Fitting a nanobody to a DJ-1/PfpI domain protein from Myroides

A methionine, with its long, flexible, greasy side chain, sits in a helix of this DJ-1/PfpI domain-containing protein from Myroides, about a turn away from a negatively charged aspartate. That patch of oil beside charge was part of the site for a 113-residue nanobody, which a script altered by a substitution or two at a time. Every structure here was predicted, and every effect on binding reflects a calculated ranking of the interface, with no experiment behind it.

Target sequence: MTTTNRPLNVAFIIFDQVEVLDLNGPLDVFVKANVLKPNSYNHYLVSATKEIVKTEANTTLIVPQYSFEDCPTPDIILLPGANPDIVMNYLQDEYFQNTYTSWIVNQHQQGALLFTVCTGSLLMSNTDVFDGLEITTHFMALEALKQATPKAKIVTGVRYVDQDTVLTTAGITAGIDGALYLVSKQLGEEMGQTITQLFEYKS

Starting nanobody: QVQLVESGGGLVQPGRSLRLSCAASGYIISFSSSAWYRQAPGKQRELVASINYFGALEYADSVKGRFTISRDNGKNTVYLQMNSLKPEDTAVYYCNVGLDRYWGQGTQVTVSS

Modelled complex:
């Protein structure tokens, strides 16, 4: 894995009714990586606009740091999930597809790693980004993902699946496992182990 | 292309039972919330029963103990079992999935002696 003089850009996608821990669990892993090794990551929250985002059950209000129009070019895109009804509604929502989905596909095609958490993989099921890959999702969404992505192979019983250009995780806290895995891959195994201990995390 | 087709309504005497069915296509009910609503003439549509994506159940006070919502995920179908029917249950019953997003055409239930 390369060490560079510039941090890797990590775009955290936020949208109305995003699952709280899908977003913040992995985010805190990258935050702690920077505490231990300054300038490793440039993490930022981005949405289609800069309007305030309300997380699931309107529990938190987040002002996006950027919109898709003015954010740094991402090296990594983290796409969190939402509850099943929200995900299915976004899959039928033309605005979401023409803004969020379109932007994510475009950046992924230009080389950004697509890192989906929980039902975040299902949000991308109208695209071909998973064609020929092994992927996973929250256990409640496994059958839906199988039906929606027939050209992908659905893996069960695991916390995450790494397919080089795509990283998908199981539900909620499994996003932390995926983030620790990715940080270990990029910054070294000892970094991932130290963050795990700092979190007091038992996966 | 989500379609919800209700069936099982009709005319029935007080104290009898009916079972409503809502067959879904283009939408996976096991991964979503489902509900039955009803609307009597001149009244607003009201929630009768719901089952959320975790399987948690809710019922209107007026139907508790008499009505049961269920689903058959293999048939992609939501049911409303209506026992001990009363004239006050007379309404058009609507199936709903996706938190108010998708609605069936409605099926008439008439409880009359």
């Amino acid at each position: 894995m390369t060490t560079t003089n510039r941090p890797l850009n990590v775009a955290f996608i936020i949208f109305d009714q995003v699952e709280v821990l899908d977003l913040n669990g992995p985010l805190d892993v990258f935050v702690k990586a920077n505490v231990l090794k300054p300038n490793s990551y440039n993490h930022y929250l981005v949405s289609a606009t800069k309007e305030i985002v309300k997380t699931e059950a309107n529990t938190t209000l987040i002002v996006p740091q950027y919109s898709f129009e003015d954010c740094p070019t991402p090296d990594i895109i983290l796409l969190p999930g939402a509850n099943p009804d929200i995900v299915m509604n976004y899959l039928q929502d033309e605005y979401f597809q023409n803004t969020y989905t379109s932007w994510i596909v475009n950046q992924h095609q230009q080389g950004a790693l697509l890192f989906t958490v929980c039902t975040g993989s299902l949000l991308m099921s109208n695209t071909d980004v998973f064609d020929g890959l092994e992927i996973t999702t929250h256990f409640m969404a496994l059958e839906a993902l199988k039906q929606a992505t027939p050209k992908a192979k659905i893996v069960t019983g695991v916390r995450y699946v790494d397919q080089d250009t795509v990283l998908t995780t199981a539900g909620i806290t499994a996003g932390i496992d995926g983030a620790l895995y990715l940080v270990s891959k990029q910054l070294g195994e000892e970094m991932g182990q130290t963050i795990t201990q700092l979190f007091e995390y038992k996966s | 292309q989500v379609q919800l087709v209700e069936s099982g309504g009709g005319l029935v005497q007080p104290g009898r039972s009916l079972r409503l069915s809502c067959a879904a296509s283009g939408y996976i009910i096991s991964f979503s919330s489902s509900a039955w609503y009803r609307q009597a003439p001149g009244k607003q549509r009201e929630l009768v029963a719901s089952i959320n994506y975790f399987g948690a159940l809710e019922y209107a006070d007026s139907v508790k103990g008499r009505f049961t919502i269920s689903r058959d995920n293999g048939k992609n179908t939501v049911y409303l079992q209506m026992n001990s029917l009363k004239p006050e249950d007379t309404a058009v019953y609507y199936c709903n999935v996706g938190l108010d997003r998708y609605w069936g055409q409605g099926t008439q239930v008439t409880v009359s002696s």

Residues are numbered sequentially along each chain, without an antibody numbering scheme. Each variant was compared with the parent sequence, meaning the best design up to that point. The starting nanobody could not be placed on the target with confidence.

F31Y+L99Y ranked lower than the start. These substitutions added a hydroxyl to a ring in CDR1 and replaced a CDR3 leucine with a bulkier aromatic. The binder's position was uncertain before and after, so there were no reliable contacts to explain the drop. Both were discarded.

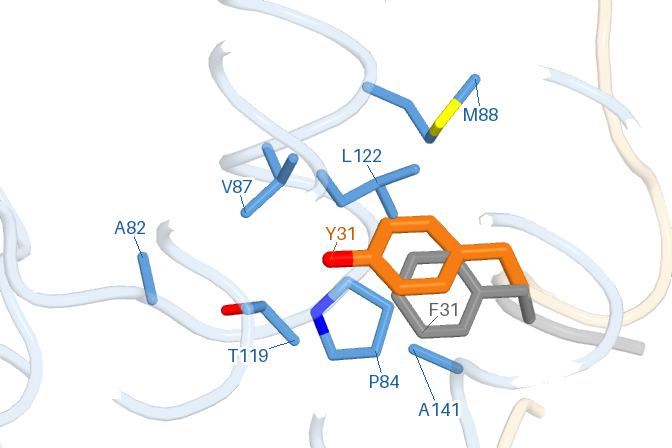
F31Y near target P84, V87, M88 and L122, with the old side chain in gray, the new one in orange and target residues in blue. These views use one predicted model apiece and draw its polar contacts as dashes; some don't hold up in repeat predictions, and the text doesn't count them.

S32G+A56I ranked higher and became the parent sequence. The model now settled on a pose, with G32 in CDR1 grazing the target's P84 and D85, while I56 in CDR2 made no consistent contact. Glycine has no side chain and allows unusual backbone angles, so it may have let the loop lie closer to the helix, although its effect was not separated from that of A56I.

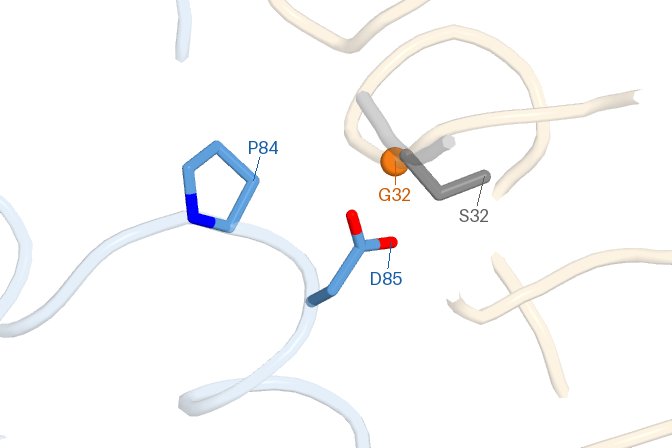
S32G beside target P84 and D85.

I29T, on its own, also ranked higher and was kept. Neither isoleucine nor threonine at this CDR1 position touched the target steadily, but the binder's F31 gained contact with target M140. The benefit may have been indirect, with the smaller, more polar residue changing how the loop sat.

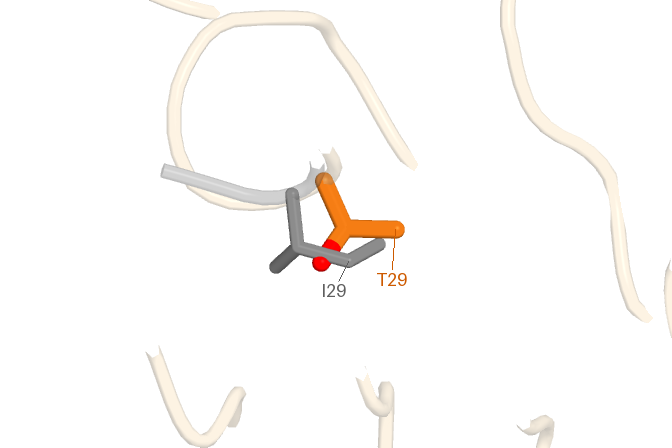
I29T, with no target residue close enough to be drawn.

With F54L+R101V the design ranked higher again, and both were carried forward. In CDR2, leucine rested against target M140 as phenylalanine had. In CDR3, arginine had leaned on target N89, whereas the compact valine reached Q92 as well.

The contacts shifted elsewhere too. The binder's V2 left Q92, its G26 lost a backbone hydrogen bond to that residue, and its Y27 gave up a hydrogen bond to D85 to lie against target A144, Q147 and A148. Alanines offer small nonpolar surfaces that suit an aromatic ring, so the gain may have come from this broader resettling.

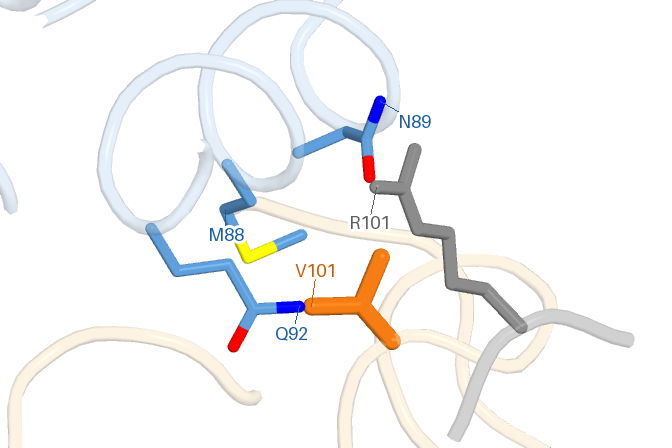
R101V next to target M88, N89 and Q92.

I28L+G98T ranked lower, leaving the parent sequence unchanged. The binder's I28 had been in contact with target M88, but L28 turned to A144 and Q147. In CDR3, T98 pressed on D85 and M88, which glycine had only brushed. Although F31 picked up M140, it lost V87, while the binder's Y27 lost A144 and its V97 lost M88. The added bulk at 98 may have nudged neighbouring side chains off the helix.

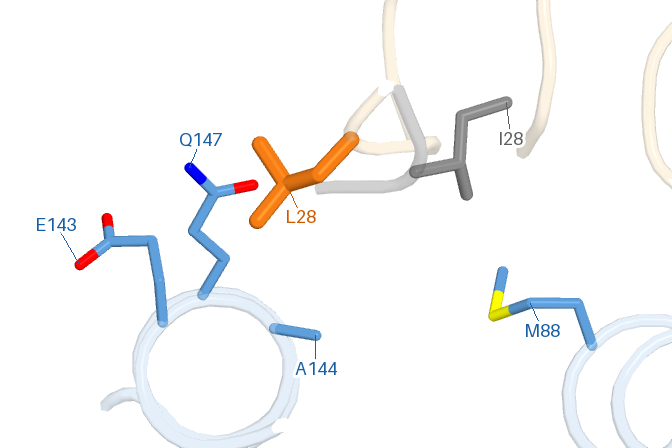
I28L among target M88, E143, A144 and Q147.

I28L+L54V ranked about level with the parent sequence and was not adopted. This time L28 stayed against target M88, as isoleucine had, while the shorter V54 hardly reached M140. Loosening that contact had no evident net cost. The result also suggested that leucine was acceptable at 28, making G98T the likelier cause of the previous drop.

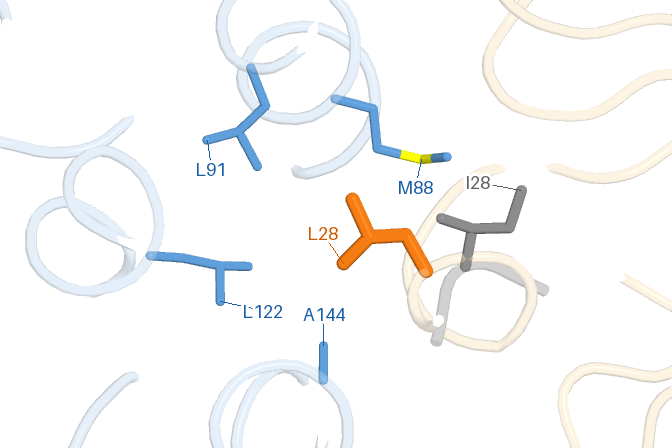
I28L with target M88, L91, L122 and A144.

I28L+S34R ranked higher and became the new parent sequence. L28 again held the contact with target M88, neither serine nor arginine at CDR1 position 34 engaged the target consistently, and the binder's Y27 lost A144. These contacts did not explain the gain. A positive charge might suit a site bearing acidic residues, but no salt bridge appeared, and S34R was never tried alone.

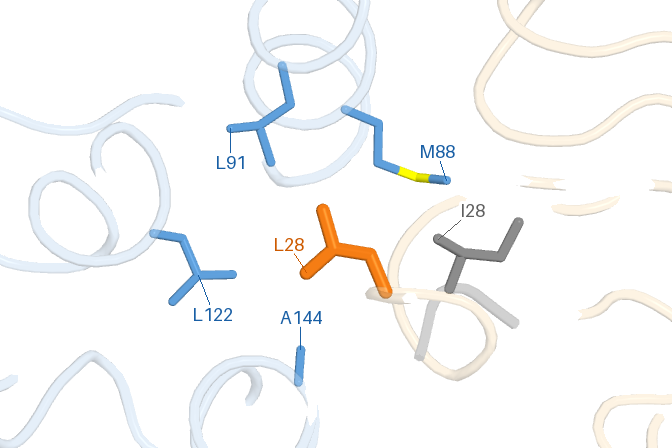
I28L in the surroundings of target M88, L91, L122 and A144.

G26T+S33H ranked far lower and was dropped. At CDR1 position 26, threonine skimmed target Q147 just as glycine had. The clearer change was at 33, where serine had hydrogen-bonded to target D85 through its side chain as well as its backbone, and histidine retained only the backbone bond. The binder's L54 also came away from M140, though Y27 regained A144. A small hydroxyl is a good partner for a nearby carboxylate, and losing it plausibly contributed to the fall.

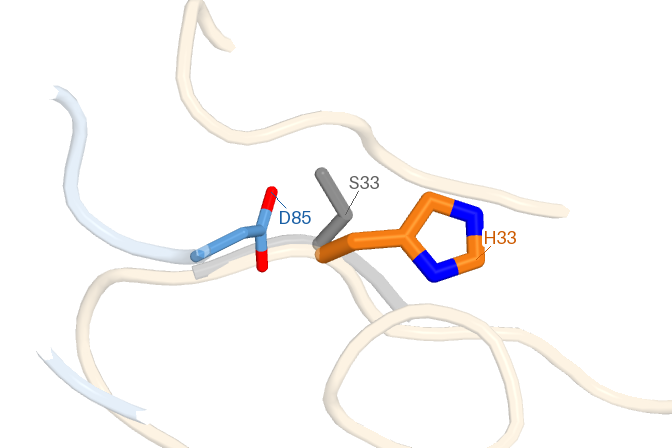
S33H facing target D85.

The single substitution Y53D ranked far lower too, and was rejected. The CDR2 tyrosine had lain against target N83 and P84, and with aspartate there the pose was no longer dependable. Aromatic rings stack well on proline. Aspartate removed that surface and brought a negative charge near the target's E56 and D85, so lost packing and repulsion may both have played a part.

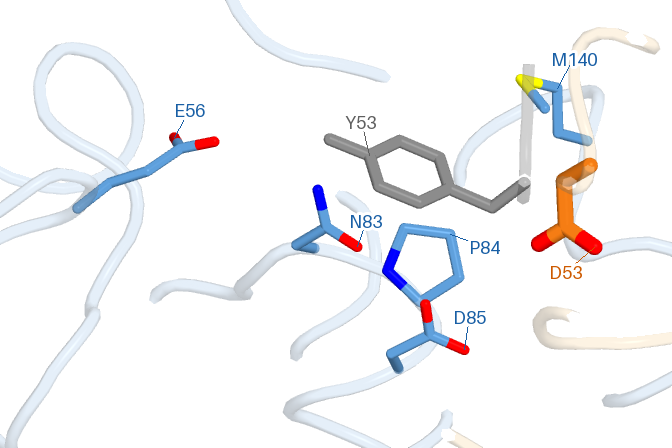
Y53D near target E56, N83, P84, D85 and M140.

L99K+D100N, both in CDR3, ranked higher and entered the parent sequence. Lysine lay against target D85 as leucine had, and position 100 made no lasting contact in either form. Together the substitutions added a positive charge and removed a negative one, which probably suited the neighbourhood of the aspartate. No salt bridge was seen, however, and the credit could not be divided between them.

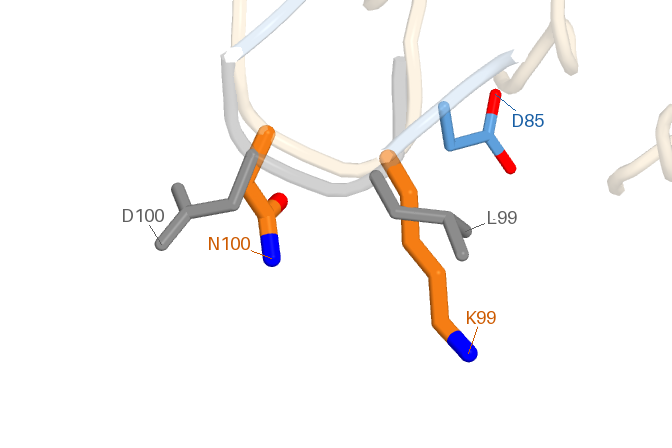
L99K+D100N with target D85.

Y27N+G32F ranked far lower and was set aside. In the parent sequence, the binder's Y27 rested on target A148 and G32 lightly touched P84, D85 and M88. The variant had no trustworthy placement. It removed a ring from one part of CDR1 and added one where the backbone ran close to the helix, and either change could have upset the fit.

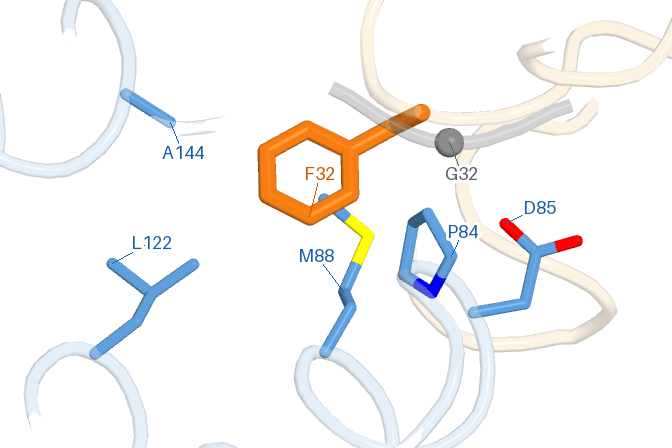
G32F among target P84, D85, M88, L122 and A144.

S33R alone ranked far lower, so serine stayed. Like histidine, arginine kept the backbone hydrogen bond to target D85 and lost the side-chain bond. A positive residue beside an aspartate looks attractive on paper, but arginine was probably too long to bond at such close range. This variant isolated position 33 and suggested that size and geometry mattered more there than opposite charge.

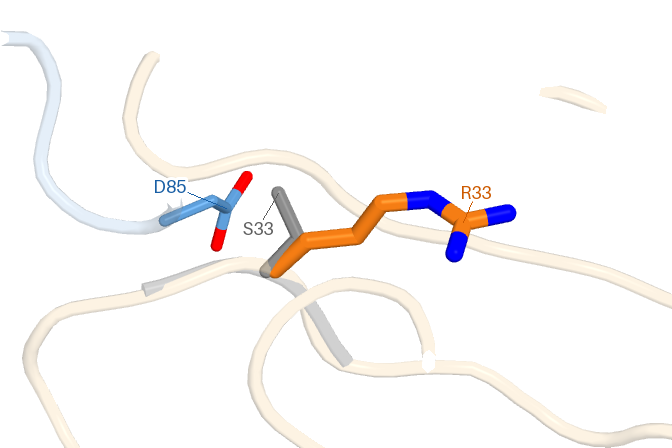
S33R beside target D85.

Y27T+G32P likewise ranked far lower and was not kept. T27 lacked the tyrosine's contact with target A148 and only grazed Q147. P32 sat against M88, replacing the glycine's light touches along the helix. Proline restricts the backbone where glycine frees it, so a stiffened loop, the missing ring or both could have been responsible.

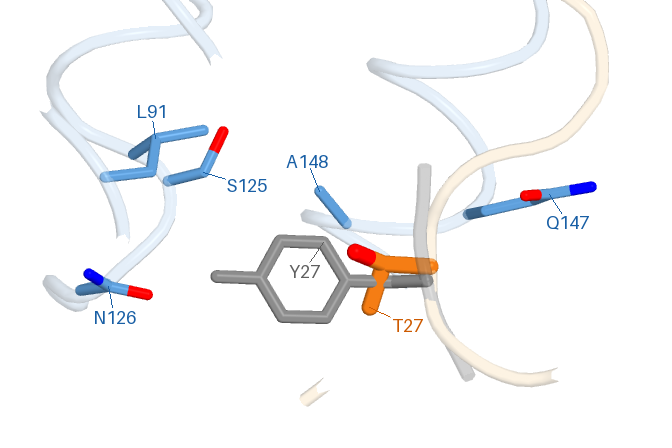
Y27T near target L91, S125, N126, Q147 and A148.

T29E+G32I ranked far lower as well and was discarded. By this stage the parent's T29 was hydrogen-bonding to target Q147 through backbone and side chain, an interaction absent when threonine was introduced. The variant could not be confidently positioned. Glutamate replaced a short hydroxyl with a longer, charged group, while isoleucine put a branched side chain where G32 had skirted P84, D85 and M88. Their effects could not be told apart.

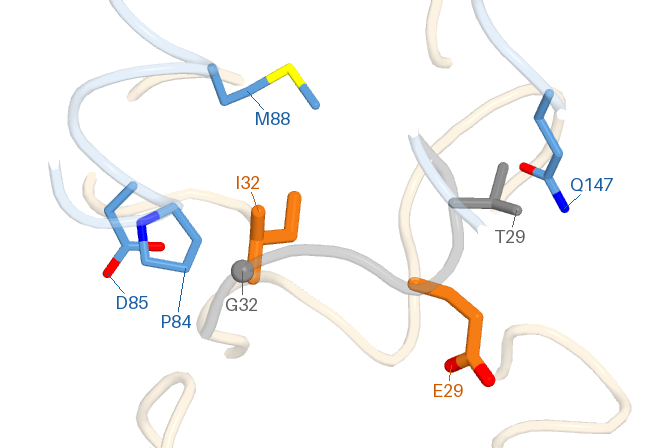
T29E+G32I with target P84, D85, M88 and Q147.

For G32Y+K99V, the design ranked far lower, and the parent sequence stood. Y32 made fuller contact with target P84 and M88 than glycine had, and V99 still touched D85, though without lysine's charge. The binder's T29 gained E143 and F31 gained M140, but L28 lost A144 and F31 lost V87. The new ring may have won its contacts by displacing its neighbours. Every replacement of G32 had now accompanied a large drop, which pointed to limited room there, although each came with a second substitution.

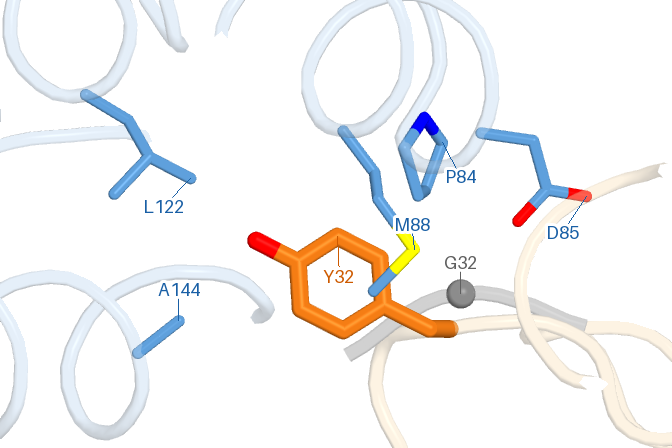
G32Y against target P84, D85, M88, L122 and A144.

V97I+Y102I ranked lower and was left out. Both lay in CDR3, where I97 maintained the valine's contact with target M88. Y102 had spanned M88 and Q92, but isoleucine lost Q92 and scarcely met M88. Losing the ring's broad face was the more visible explanation, though extra bulk at 97 could have contributed.

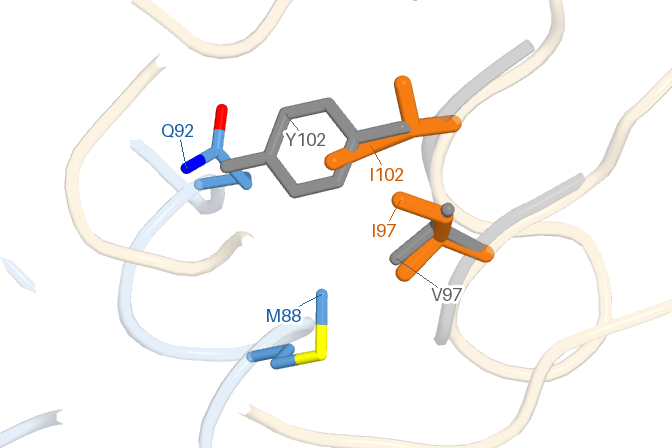
V97I+Y102I beside target M88 and Q92.

The best design overall was therefore the one produced by L99K+D100N, carrying I28L+I29T+S32G+S34R+F54L+A56I+L99K+D100N+R101V relative to the start. It ranked far higher than the starting nanobody and had a confidently predicted interface.

Final nanobody: QVQLVESGGGLVQPGRSLRLSCAASGYLTSFGSRAWYRQAPGKQRELVASINYLGILEYADSVKGRFTISRDNGKNTVYLQMNSLKPEDTAVYYCNVGKNVYWGQGTQVTVSS

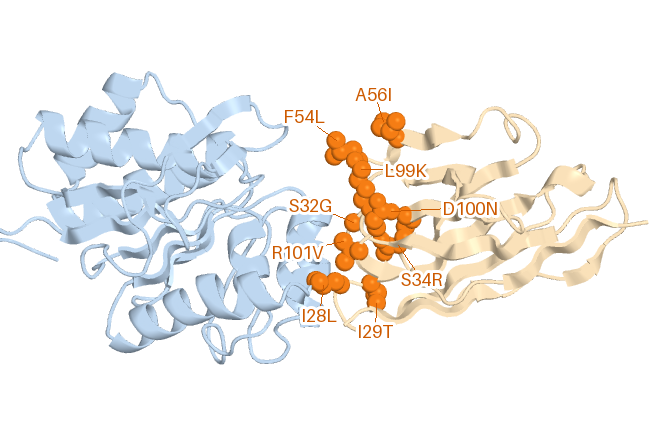
The whole final complex, with the target in pale blue, the binder in pale orange and side chains that differ from the start as orange spheres.

For this target, the predictions favored nonpolar cover around M88 with short hydrogen-bonding side chains at the edges. The binder's F31 was central, nestled among target P84, V87, M88, L122, A141 and A144, while its V97, V101 and Y102 also gathered on M88, with V101 and Y102 extending to Q92. Around this core, the preferred design had leucine at 28 against target L122 and A144, tyrosine at 27 on A148, and tyrosine at 53 on N83 and P84. Leucine at 54 met M140, a contact that seemed more forgiving.

On the polar side, the models favored serine at binder position 33 for target D85, threonine at 29 for Q147, and a more positive CDR3 with lysine at 99. The clearest things to avoid, by these predictions, were a long side chain in place of S33 and an acid in place of Y53. Paired substitutions also argued, less directly, against filling the space at G32 or G98 and against removing the rings at 27 and 102.